# Mutating an antibody Fv against an HxlR-type helix-turn-helix protein

The target, a bacterial HTH hxlR-type domain-containing protein: MTKKISNSEKLFHCPVEATLSQIGGKYKMIILCHLIHDGTLRYNELQKYIPQATAKMLTQQLKELEHDGIIHRKVYPVVPPKTEYSLTERGKTLTDIIHSMRDWGRKYMAGSFEE

The starting antibody Fv: VH: EVQLVESGGGLVQPGGSLRLSCAASGFTLSSYRMHWVRQAPGKGLEWVAAIYSNDGETYYADSVKGRFTISADTSKNTAYLQMNSLRAEDTAVYYCSRSKNGTRLDVWGQGTLVTVSS VL: DIQMTQSPSSLSASVGDRVTITCRASQDIYAFLAWYQQKPGKAPKLLIYSADYLQSGVPSRFSGSRSGTDFTLTISSLQPEDFATYYCQQYYSYPYTFGQGTKVEIK

A model of the two together, with the target as the first chain:
């Protein structure tokens, strides 16, 4: 008897909830915005772009994005270690979501951000 | 000042070889992908090749695969395009440019002319 | 390979005109598209990246937009220095590809 593999204990109430399980988080969408628009970034470049994030929080959110297959992490074995982050194919599919958020911010929060 | 300067262009016979250089200043190659883009006289832009010196990944347009080799020497902060088995259709101005991975070509050199003619 | 089809191939316009150039990708490239300006005898210059982000130092009369696989470069009020050839370029995947160009000429 072949047992089916069910994801029932991981089923989300709706597609938005499912999406948020992978890109929800205080800095994840901000990280993705920079990777979409600025390309491959080193860890310290991301810190510079998101100075309000603690190193622990930034590292945790990057690890979660990597685990979910949204970003790719490459470590160069030098001292100190150089770590680069880039979008995966899956991560690139989030571009429309990022642009919609940005467009809303441009329209309704003009003057609240640096250009 | 960020700058790219190409050199090595000239006249060469069909079947010949030529090596182009792209000297970078104001930034390190390891932070960027380096590209060659060419433009035949009176024609549009054609992307040719790219390299990321950090991992040595290279990419080529189908029209040059097997004949051209892109490389980089980070100690000289210089990218190269080795062009072998040249054909008349390779005649163009060759531009060097840079990008961060997955993004735009933000800085360009002024180009070097390669003419392939008998 | 991803083909980029630009239209028109040329246009004539007067200073002050609103100019629109379009570019269509042969497949979804999301927003991984740039626009370049090239004047005769000069290297291309980046204007727009990520479909609608203005490159630093480029005048705000330039803008970009995207609808699906259709991309548009707009010059809201054409200036004398804007007479040039414009190229779109996808950077979604290798090989990177350019549109064939749109020449903007003085009417």
């Amino acid at each position: 008897m072949t047992k089916k593999i069910s994801n029932s204990e991981k089923l989300f109430h709706c597609p938005v909830e499912a999406t948020l399980s992978q890109i929800g988080g205080k800095y994840k969408m901000i990280i993705l915005c920079h990777l979409i628009h600025d390309g491959t970034l080193r860890y310290n470049e991301l810190q510079k772009y998101i100075p309000q994030a603690t190193a622990k929080m930034l590292t945790q959110q990057l690890k979660e994005l990597e685990h979910d297959g949204i970003i790719h992490r490459k470590v160069y074995p030098v001292v100190p270690p150089k770590t680069e982050y880039s979008l995966t194919e899956r991560g690139k599919t989030l571009t429309d979501i990022i642009h919609s958020m940005r467009d809303w911010g441009r329209k309704y929060m003009a003057g609240s951000f640096e250009e | 000042e960020v700058q790219l300067v190409e050199s090595g262009g000239g006249l060469v016979q069909p079947g010949g070889s030529l090596r182009l250089s792209c000297a970078a200043s104001g930034f390190t190659l390891s932070s960027y992908r380096m590209h060659w883009v060419r433009q035949a006289p009176g024609k549009g832009l054609e992307w040719v090749a790219a390299i990321y010196s950090n991992d040595g990944e290279t990419y080529y347009a189908d029209s040059v695969k097997g004949r051209f080799t892109i490389s980089a020497d980070t100690s000289k902060n210089t990218a190269y395009l080795q062009m072998n088995s040249l054909r008349a259709e390779d005649t163009a101005v060759y531009y060097c440019s840079r990008s961060k991975n997955g993004t735009r070509l933000d800085v360009w050199g002024q180009g070097t002319l390669v003419t392939v003619s008998s | 390979d991803i083909q980029m089809t630009q239209s028109p191939s040329s246009l004539s316009a007067s200073v002050g005109d609103r100019v629109t150039i379009t570019c269509r990708a042969s497949q979804d490239i999301y927003a991984f598209l740039a626009w370049y300006q090239q004047k005769p005898g000069k290297a291309p210059k980046l204007l727009i990246y990520s479909a609608d982000y203005l490159q630093s130092g480029v005048p705000s009369r330039f803008s970009g937009s995207r609808s699906g696989t259709d991309f548009t470069l707009t010059i809201s009020s054409l200036q004398p220095e804007d007479f040039a050839t414009y190229y779109c370029q996808q950077y979604y995947s290798y090989p990177y590809t350019f549109g064939q160009g749109t020449k903007v000429e003085i009417k």

Numbering is sequential along each chain. Antibody residues are marked heavy or light, and unmarked residues are the target's. The heavy chain starts against strand residues K74, Y76 and E84, loop residue T40 and helical E45. The light chain meets a helical surface including H37, E89, K92, D96 and R102.

All structures and changes in binding here are computed, and none is confirmed by measurement. Each candidate is compared with the template, the best design so far.

## Light Y49→T

Problem: Is predicted binding lost with light Y49→T?

Solution: Yes, it declines sharply. This framework tyrosine only grazes H37, yet with threonine the antibody has no reliable placement. The ring may support the neighbouring loops in a way a short, branched side chain cannot.

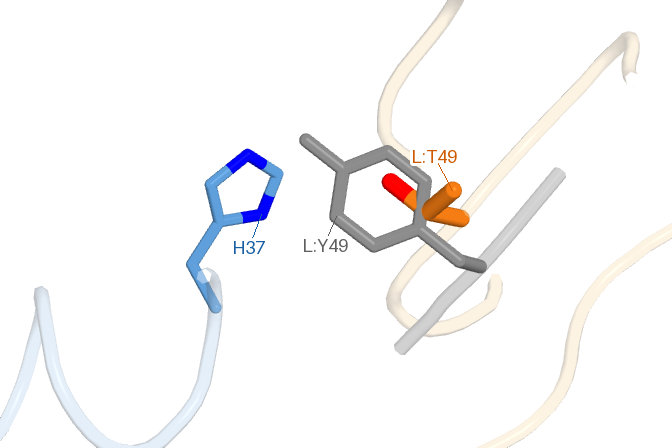
Light Y49→T beside H37, with the old side chain gray, the new one orange and target residues blue. Dashes in these pictures mark polar contacts in a single prediction; the description keeps to bonds found in a majority of the models.

## Heavy N54→I + light Y53→M

Problem: Is predicted binding stronger or weaker with heavy N54→I + light Y53→M?

Solution: Stronger, and this becomes the template. In CDR-H2, asparagine touches Y76 and hydrogen-bonds to E84. Isoleucine gives up that bond but lies against Y76, V78 and K82, whose ring and aliphatic carbons plausibly suit it. In CDR-L2, methionine only brushes H37 and R102, where tyrosine packed and bonded to H37. Isoleucine looks the likelier contributor, but neither mutation is tested alone.

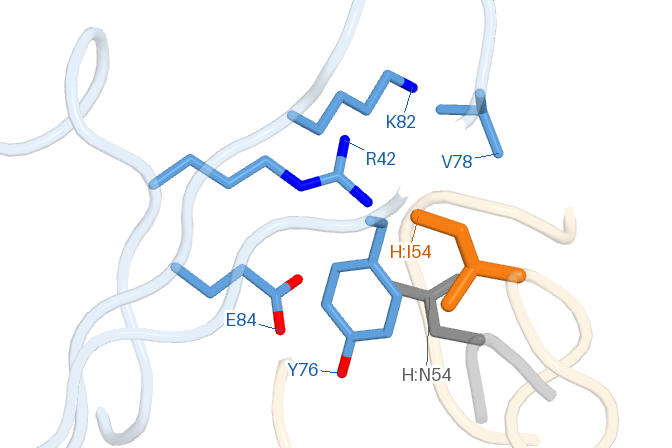
Heavy N54→I among Y76, V78, K82 and E84.

## Light F32→I + light S50→R

Problem: May I ask whether light F32→I + light S50→R is bad news for predicted binding?

Solution: Yes, very bad news. In the template, light F32 rests on K92 and light S50 on H37, but the candidate finds no dependable position. Isoleucine removes a flat face from the lysine, and arginine adds bulk and positive charge near R102. Either could be responsible.

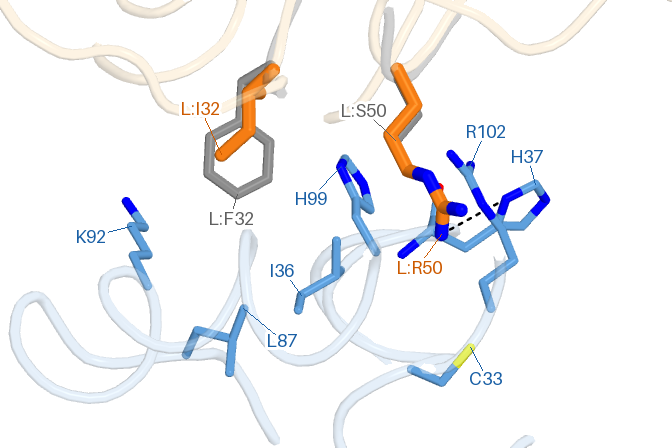
Light F32→I + light S50→R near H37, K92 and R102.

## Heavy S31→Y + heavy Y52→S + heavy N101→Y

Problem: Predicted gain, loss or no change from heavy S31→Y + heavy Y52→S + heavy N101→Y?

Solution: A large loss. Heavy Y52 hydrogen-bonds to R42 and E84 and packs against Y76 and E84, whereas serine makes no lasting contact. Heavy Y101 holds T40 backbone to backbone but loses asparagine's packing on G39 and T40. Closer contact between heavy Y31 and R42 apparently cannot compensate.

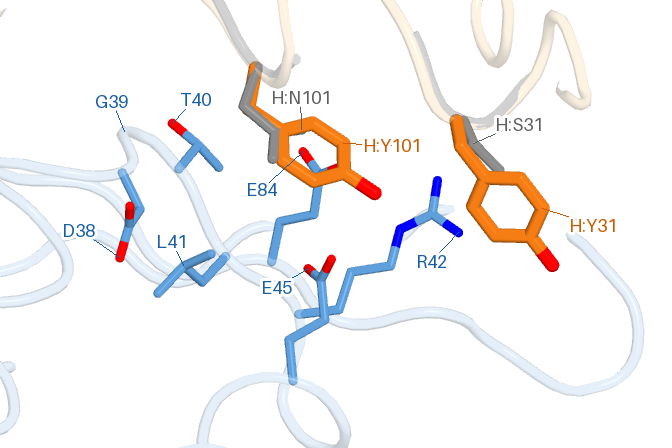
Heavy S31→Y + heavy N101→Y near G39, T40 and R42.

## Heavy N101→E

Problem: Is modelled binding impaired by heavy N101→E?

Solution: Not at all; it is enhanced, and the mutation is carried forward. Asparagine in this CDR-H3 position packs on G39 and T40 and bonds to the T40 backbone. Glutamate holds T40 through its own backbone and forms no salt bridge. Heavy T103 now settles against D38 and G39, and light Y49 against H37, suggesting a better-seated loop.

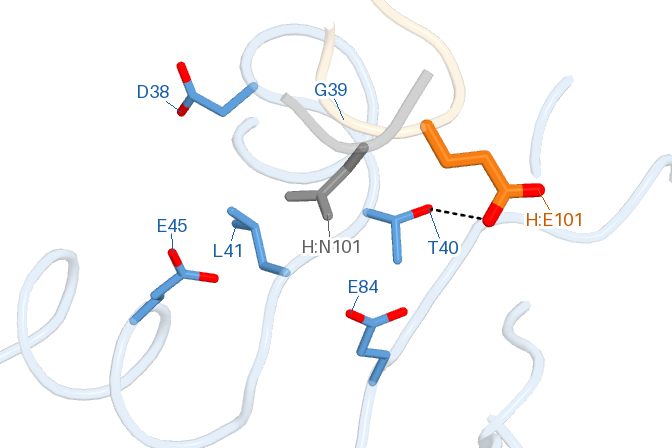
Heavy N101→E beside D38, G39 and T40.

## Heavy D55→V + light F32→L + light D52→G

Problem: Is heavy D55→V + light F32→L + light D52→G a gain, a loss or neutral for predicted binding?

Solution: A large loss. The mutations remove salt bridges from heavy D55 to K74 and from light D52 to R102, along with the ring over K92. No convincing complex emerges. Losing charge pairs on both chains is a plausible cause, though leucine may contribute.

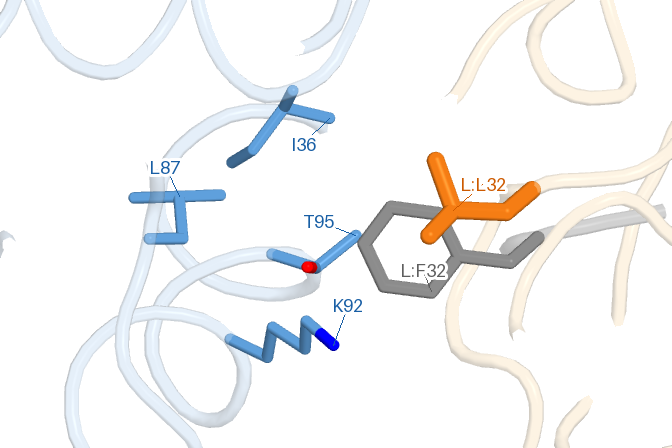
Light F32→L near I36, L87, K92 and T95.

## Heavy I54→D + heavy T103→G + light M53→Y

Problem: Is expected binding lost with heavy I54→D + heavy T103→G + light M53→Y?

Solution: Yes, it falls steeply, and the placement becomes uncertain. Aspartate replaces the nonpolar contact with Y76, V78 and K82 by a charge near E84. Glycine removes the side chain touching D38 and G39 and may loosen CDR-H3. Tyrosine merely restores the starting residue by H37, so the heavy mutations are the likelier causes.

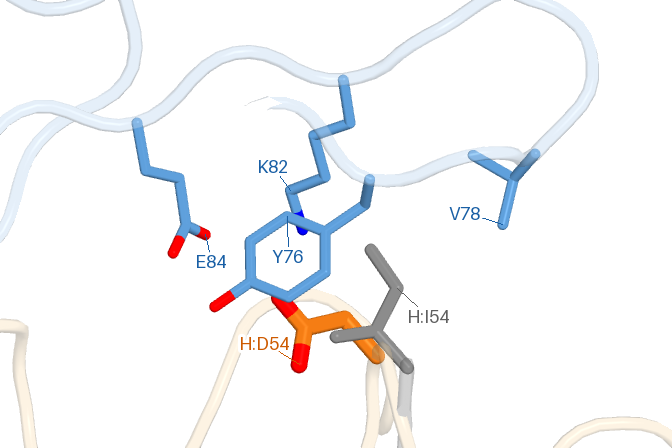
Heavy I54→D, laid onto the earlier design's pose, near Y76, V78, K82 and E84.

## Heavy G102→D + light Y30→F

Problem: Stronger or weaker predicted binding for heavy G102→D + light Y30→F?

Solution: Much weaker. Light F30 keeps tyrosine's contacts with K92, T93 and T95. Heavy D102 gains a salt bridge to K92, where glycine only skimmed G39. However, heavy E101 loses a hydrogen bond to T40, and heavy T103 leaves D38. The new charge pair may come at the cost of the loop's shape.

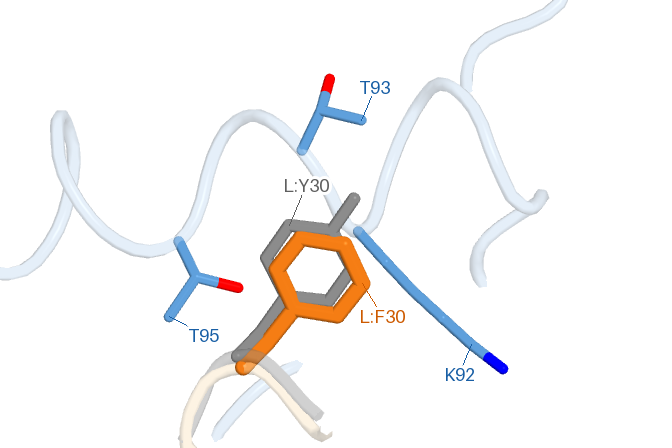
Light Y30→F against K92, T93 and T95.

## Heavy T103→S

Problem: If you don't mind my asking, is heavy T103→S bad news for predicted binding?

Solution: No, neither good nor bad, so the template stays. Without threonine's methyl group, packing on D38 and G39 fades to a light touch. Heavy R104 gains a salt bridge with D38, which may offset this.

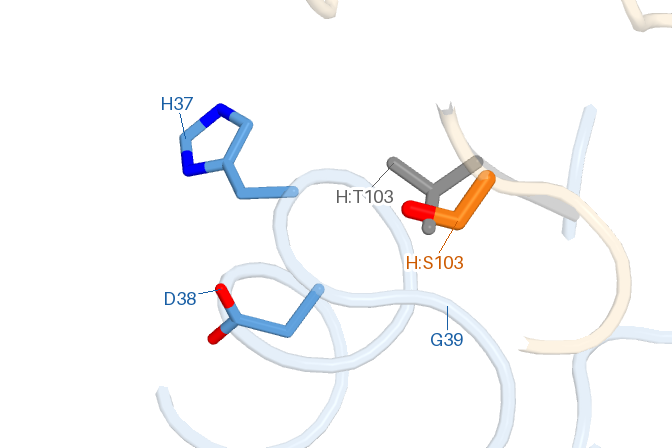
Heavy T103→S beside H37, D38 and G39.

## Light Y49→F

Problem: Gain, loss or no change in computed binding from light Y49→F?

Solution: Essentially no change, and the template stays. Both rings lie against H37. Taken with the threonine result, this suggests that the ring matters and its hydroxyl is dispensable.

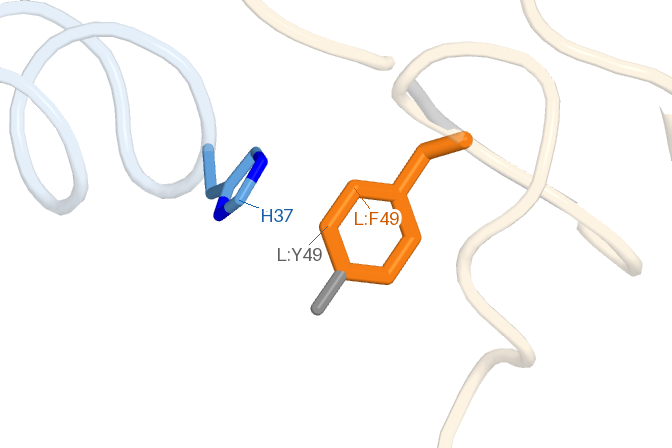
Light Y49→F against H37.

## Light Y30→I + light Y49→F + light M53→W

Problem: Is predicted binding impaired by light Y30→I + light Y49→F + light M53→W?

Solution: No, it is enhanced, and all three enter the template. Methionine packs only on H37, while tryptophan's broad ring covers C33, H37, H99 and R102. Light S50 gains a hydrogen bond to H99, although light D52 now sits near the like-charged D103. Light I30 keeps K92 and T93 but releases T95. Light F49, still on H37, was neutral alone. Tryptophan is the likeliest contributor, but its effect is not separated from isoleucine's.

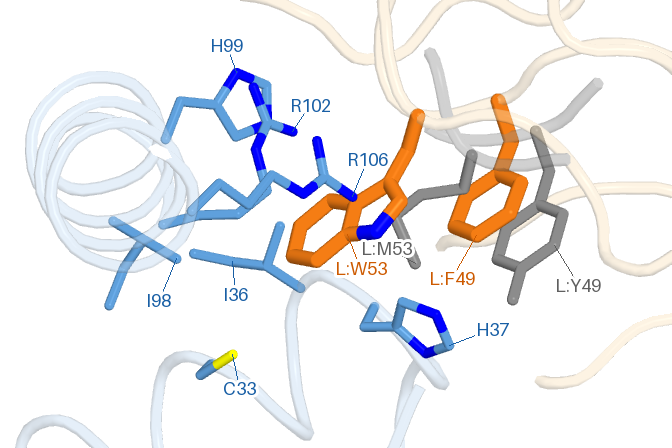
Light M53→W + light Y49→F near C33, H37, H99 and R102.

## Light F49→W + light Y92→W

Problem: How would you label light F49→W + light Y92→W for predicted binding: gain, loss or neutral?

Solution: Loss. Light W49 still packs on H37, reaching nothing new. In CDR-L3, light W92 touches E89 and K92 but lacks tyrosine's hydrogen bond to E89. Extra ring area may be a poor exchange for that hydroxyl.

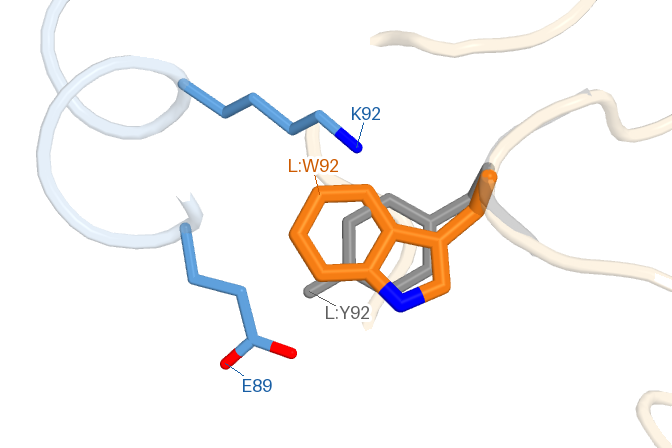
Light Y92→W beside E89 and K92.

## Heavy Y52→N + light I30→T + light Y92→Q

Problem: Is modelled binding lost with heavy Y52→N + light I30→T + light Y92→Q?

Solution: Yes, it declines greatly. Heavy N52 bonds to Y76 but loses tyrosine's packing and its bonds to R42 and E84, while heavy I54 leaves V78 and K82. Light T30 hardly reaches K92. Light Q92 keeps the E89 bond but no longer packs on K92. New polar links, including a heavy R33 salt bridge to E84, seem unable to replace the lost packing.

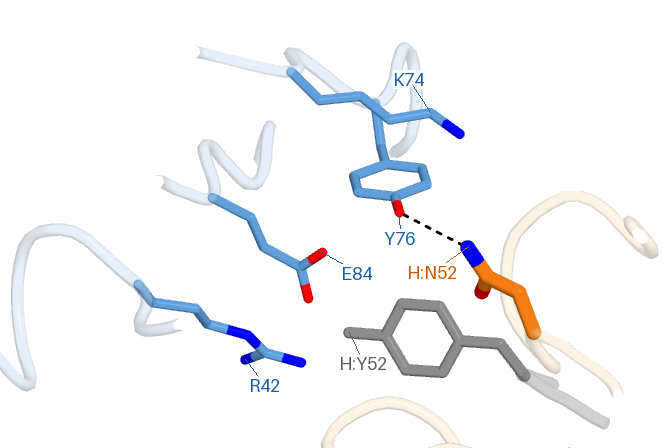
Heavy Y52→N among R42, K74, Y76 and E84.

## Heavy R33→P

Problem: Which word fits predicted binding with heavy R33→P, stronger or weaker?

Solution: Weaker, by far, with no trustworthy placement. Arginine only grazes Y76 and E84, so direct contacts explain little. Proline restricts the backbone and lacks an amide hydrogen, which may distort the end of CDR-H1.

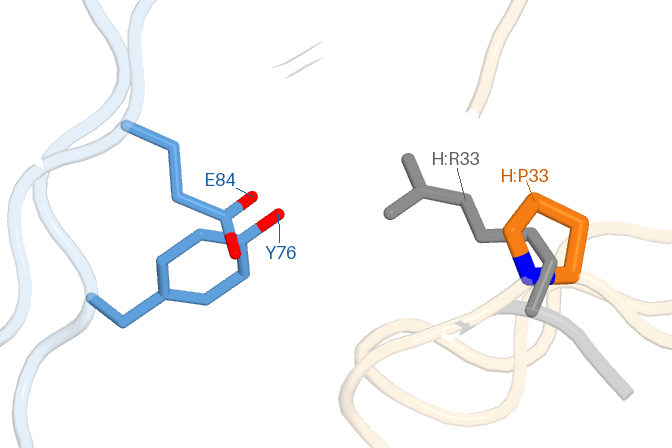
Heavy R33→P near Y76 and E84.

## Heavy S30→Q

Problem: May I ask whether heavy S30→Q is bad news for expected binding?

Solution: No, it is about equal, and the template stays. Serine's backbone hydrogen bond to R42 gives way to glancing contacts with V78 and K82. This CDR-H1 position appears to tolerate either polar residue.

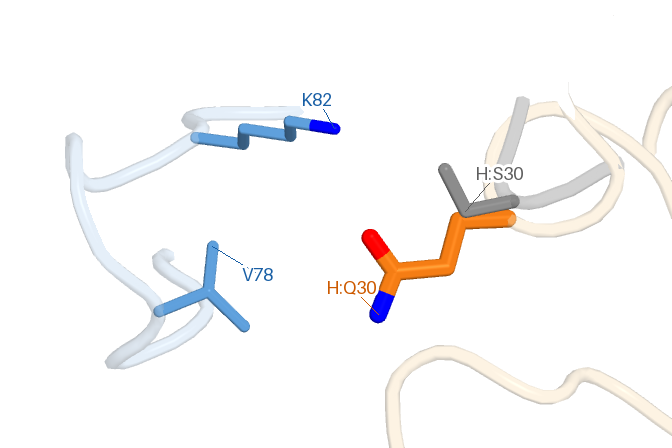
Heavy S30→Q near V78 and K82.

## Heavy I54→D + light F32→D + light S50→N

Problem: Predicted gain, loss or no change from heavy I54→D + light F32→D + light S50→N?

Solution: Loss, despite new salt bridges from heavy D54 to K82 and light D32 to K92. Heavy D54 gives up V78 and sits close to negative E84, while heavy S30 and heavy Y52 lose their bonds to R42. Light N50 keeps the H99 bond and adds contact with I36. Repulsion and the cost of stripping water from charges may outweigh the bridges.

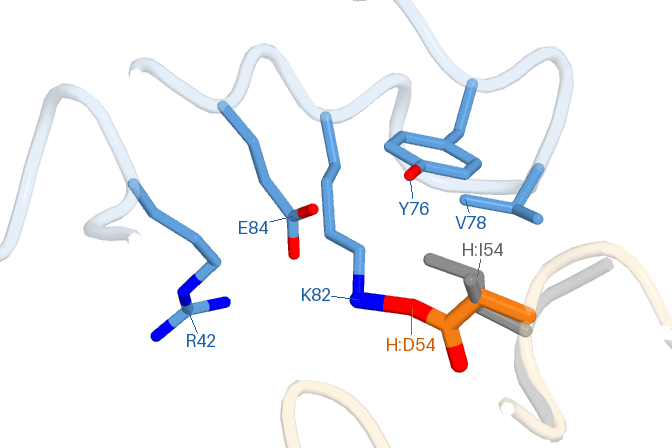
Heavy I54→D among Y76, V78, K82 and E84.

## Heavy Y52→A + heavy I54→T + heavy G102→R

Problem: Is predicted binding impaired by heavy Y52→A + heavy I54→T + heavy G102→R?

Solution: Yes, severely, and no reliable complex forms. Alanine removes the tyrosine that engages R42, Y76 and E84. Threonine offers less nonpolar surface to V78 and its neighbours, and arginine may crowd CDR-H3 near G39. Their individual effects cannot be separated.

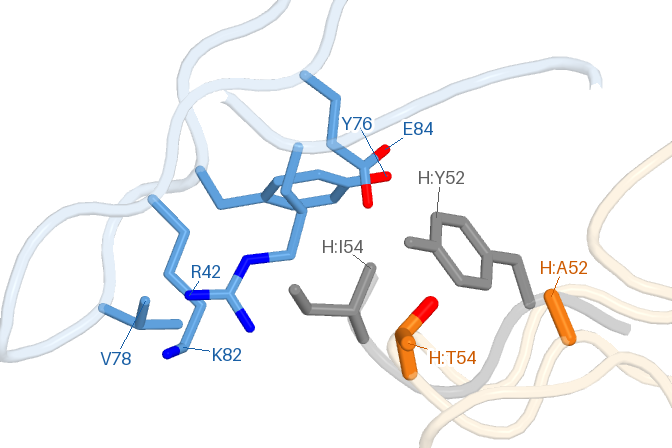
Heavy Y52→A + heavy I54→T near R42, Y76, V78, K82 and E84.

## The best design

The last template carries heavy N54→I + heavy N101→E + light Y30→I + light Y49→F + light Y53→W. Its predicted binding is far better than the starting antibody's, and its interface is modelled with confidence.

Its sequence: VH: EVQLVESGGGLVQPGGSLRLSCAASGFTLSSYRMHWVRQAPGKGLEWVAAIYSIDGETYYADSVKGRFTISADTSKNTAYLQMNSLRAEDTAVYYCSRSKEGTRLDVWGQGTLVTVSS VL: DIQMTQSPSSLSASVGDRVTITCRASQDIIAFLAWYQQKPGKAPKLLIFSADWLQSGVPSRFSGSRSGTDFTLTISSLQPEDFATYYCQQYYSYPYTFGQGTKVEIK

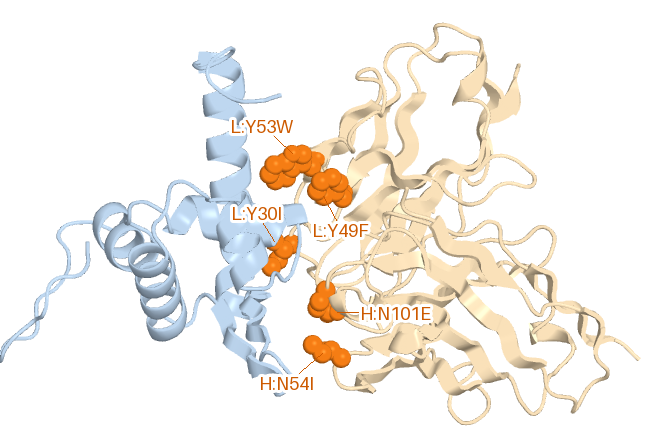
The final complex, with the target pale blue, the antibody pale orange and side chains that differ from the start as orange spheres.

## What this target wants from a binder

At the strands, the predictions favor a tyrosine at heavy 52, combining packing with hydrogen bonds to R42 and E84, and a nonpolar side chain at heavy 54 over Y76, V78 and K82. Along the D38 to T40 stretch, they favor glutamate at heavy 101, followed by glycine and then threonine or serine.

On the helices, they favor tryptophan at light 53 across C33, H37, H99 and R102, and phenylalanine or tyrosine at light 49. Light I30, light F32 and light Y92 pack on K92, with the tyrosine also bonding to E89. The modelled interface retains salt bridges from heavy D55 to K74, heavy K100 to E45, light D52 to R102 and light R66 to D96.

The predictions disfavor threonine at light 49 and proline at heavy 33. On the less certain evidence of combined mutations, they also argue against shrinking heavy Y52, replacing light F32 or heavy G102, placing an acid at heavy 54, and trading close packing for an extra salt bridge.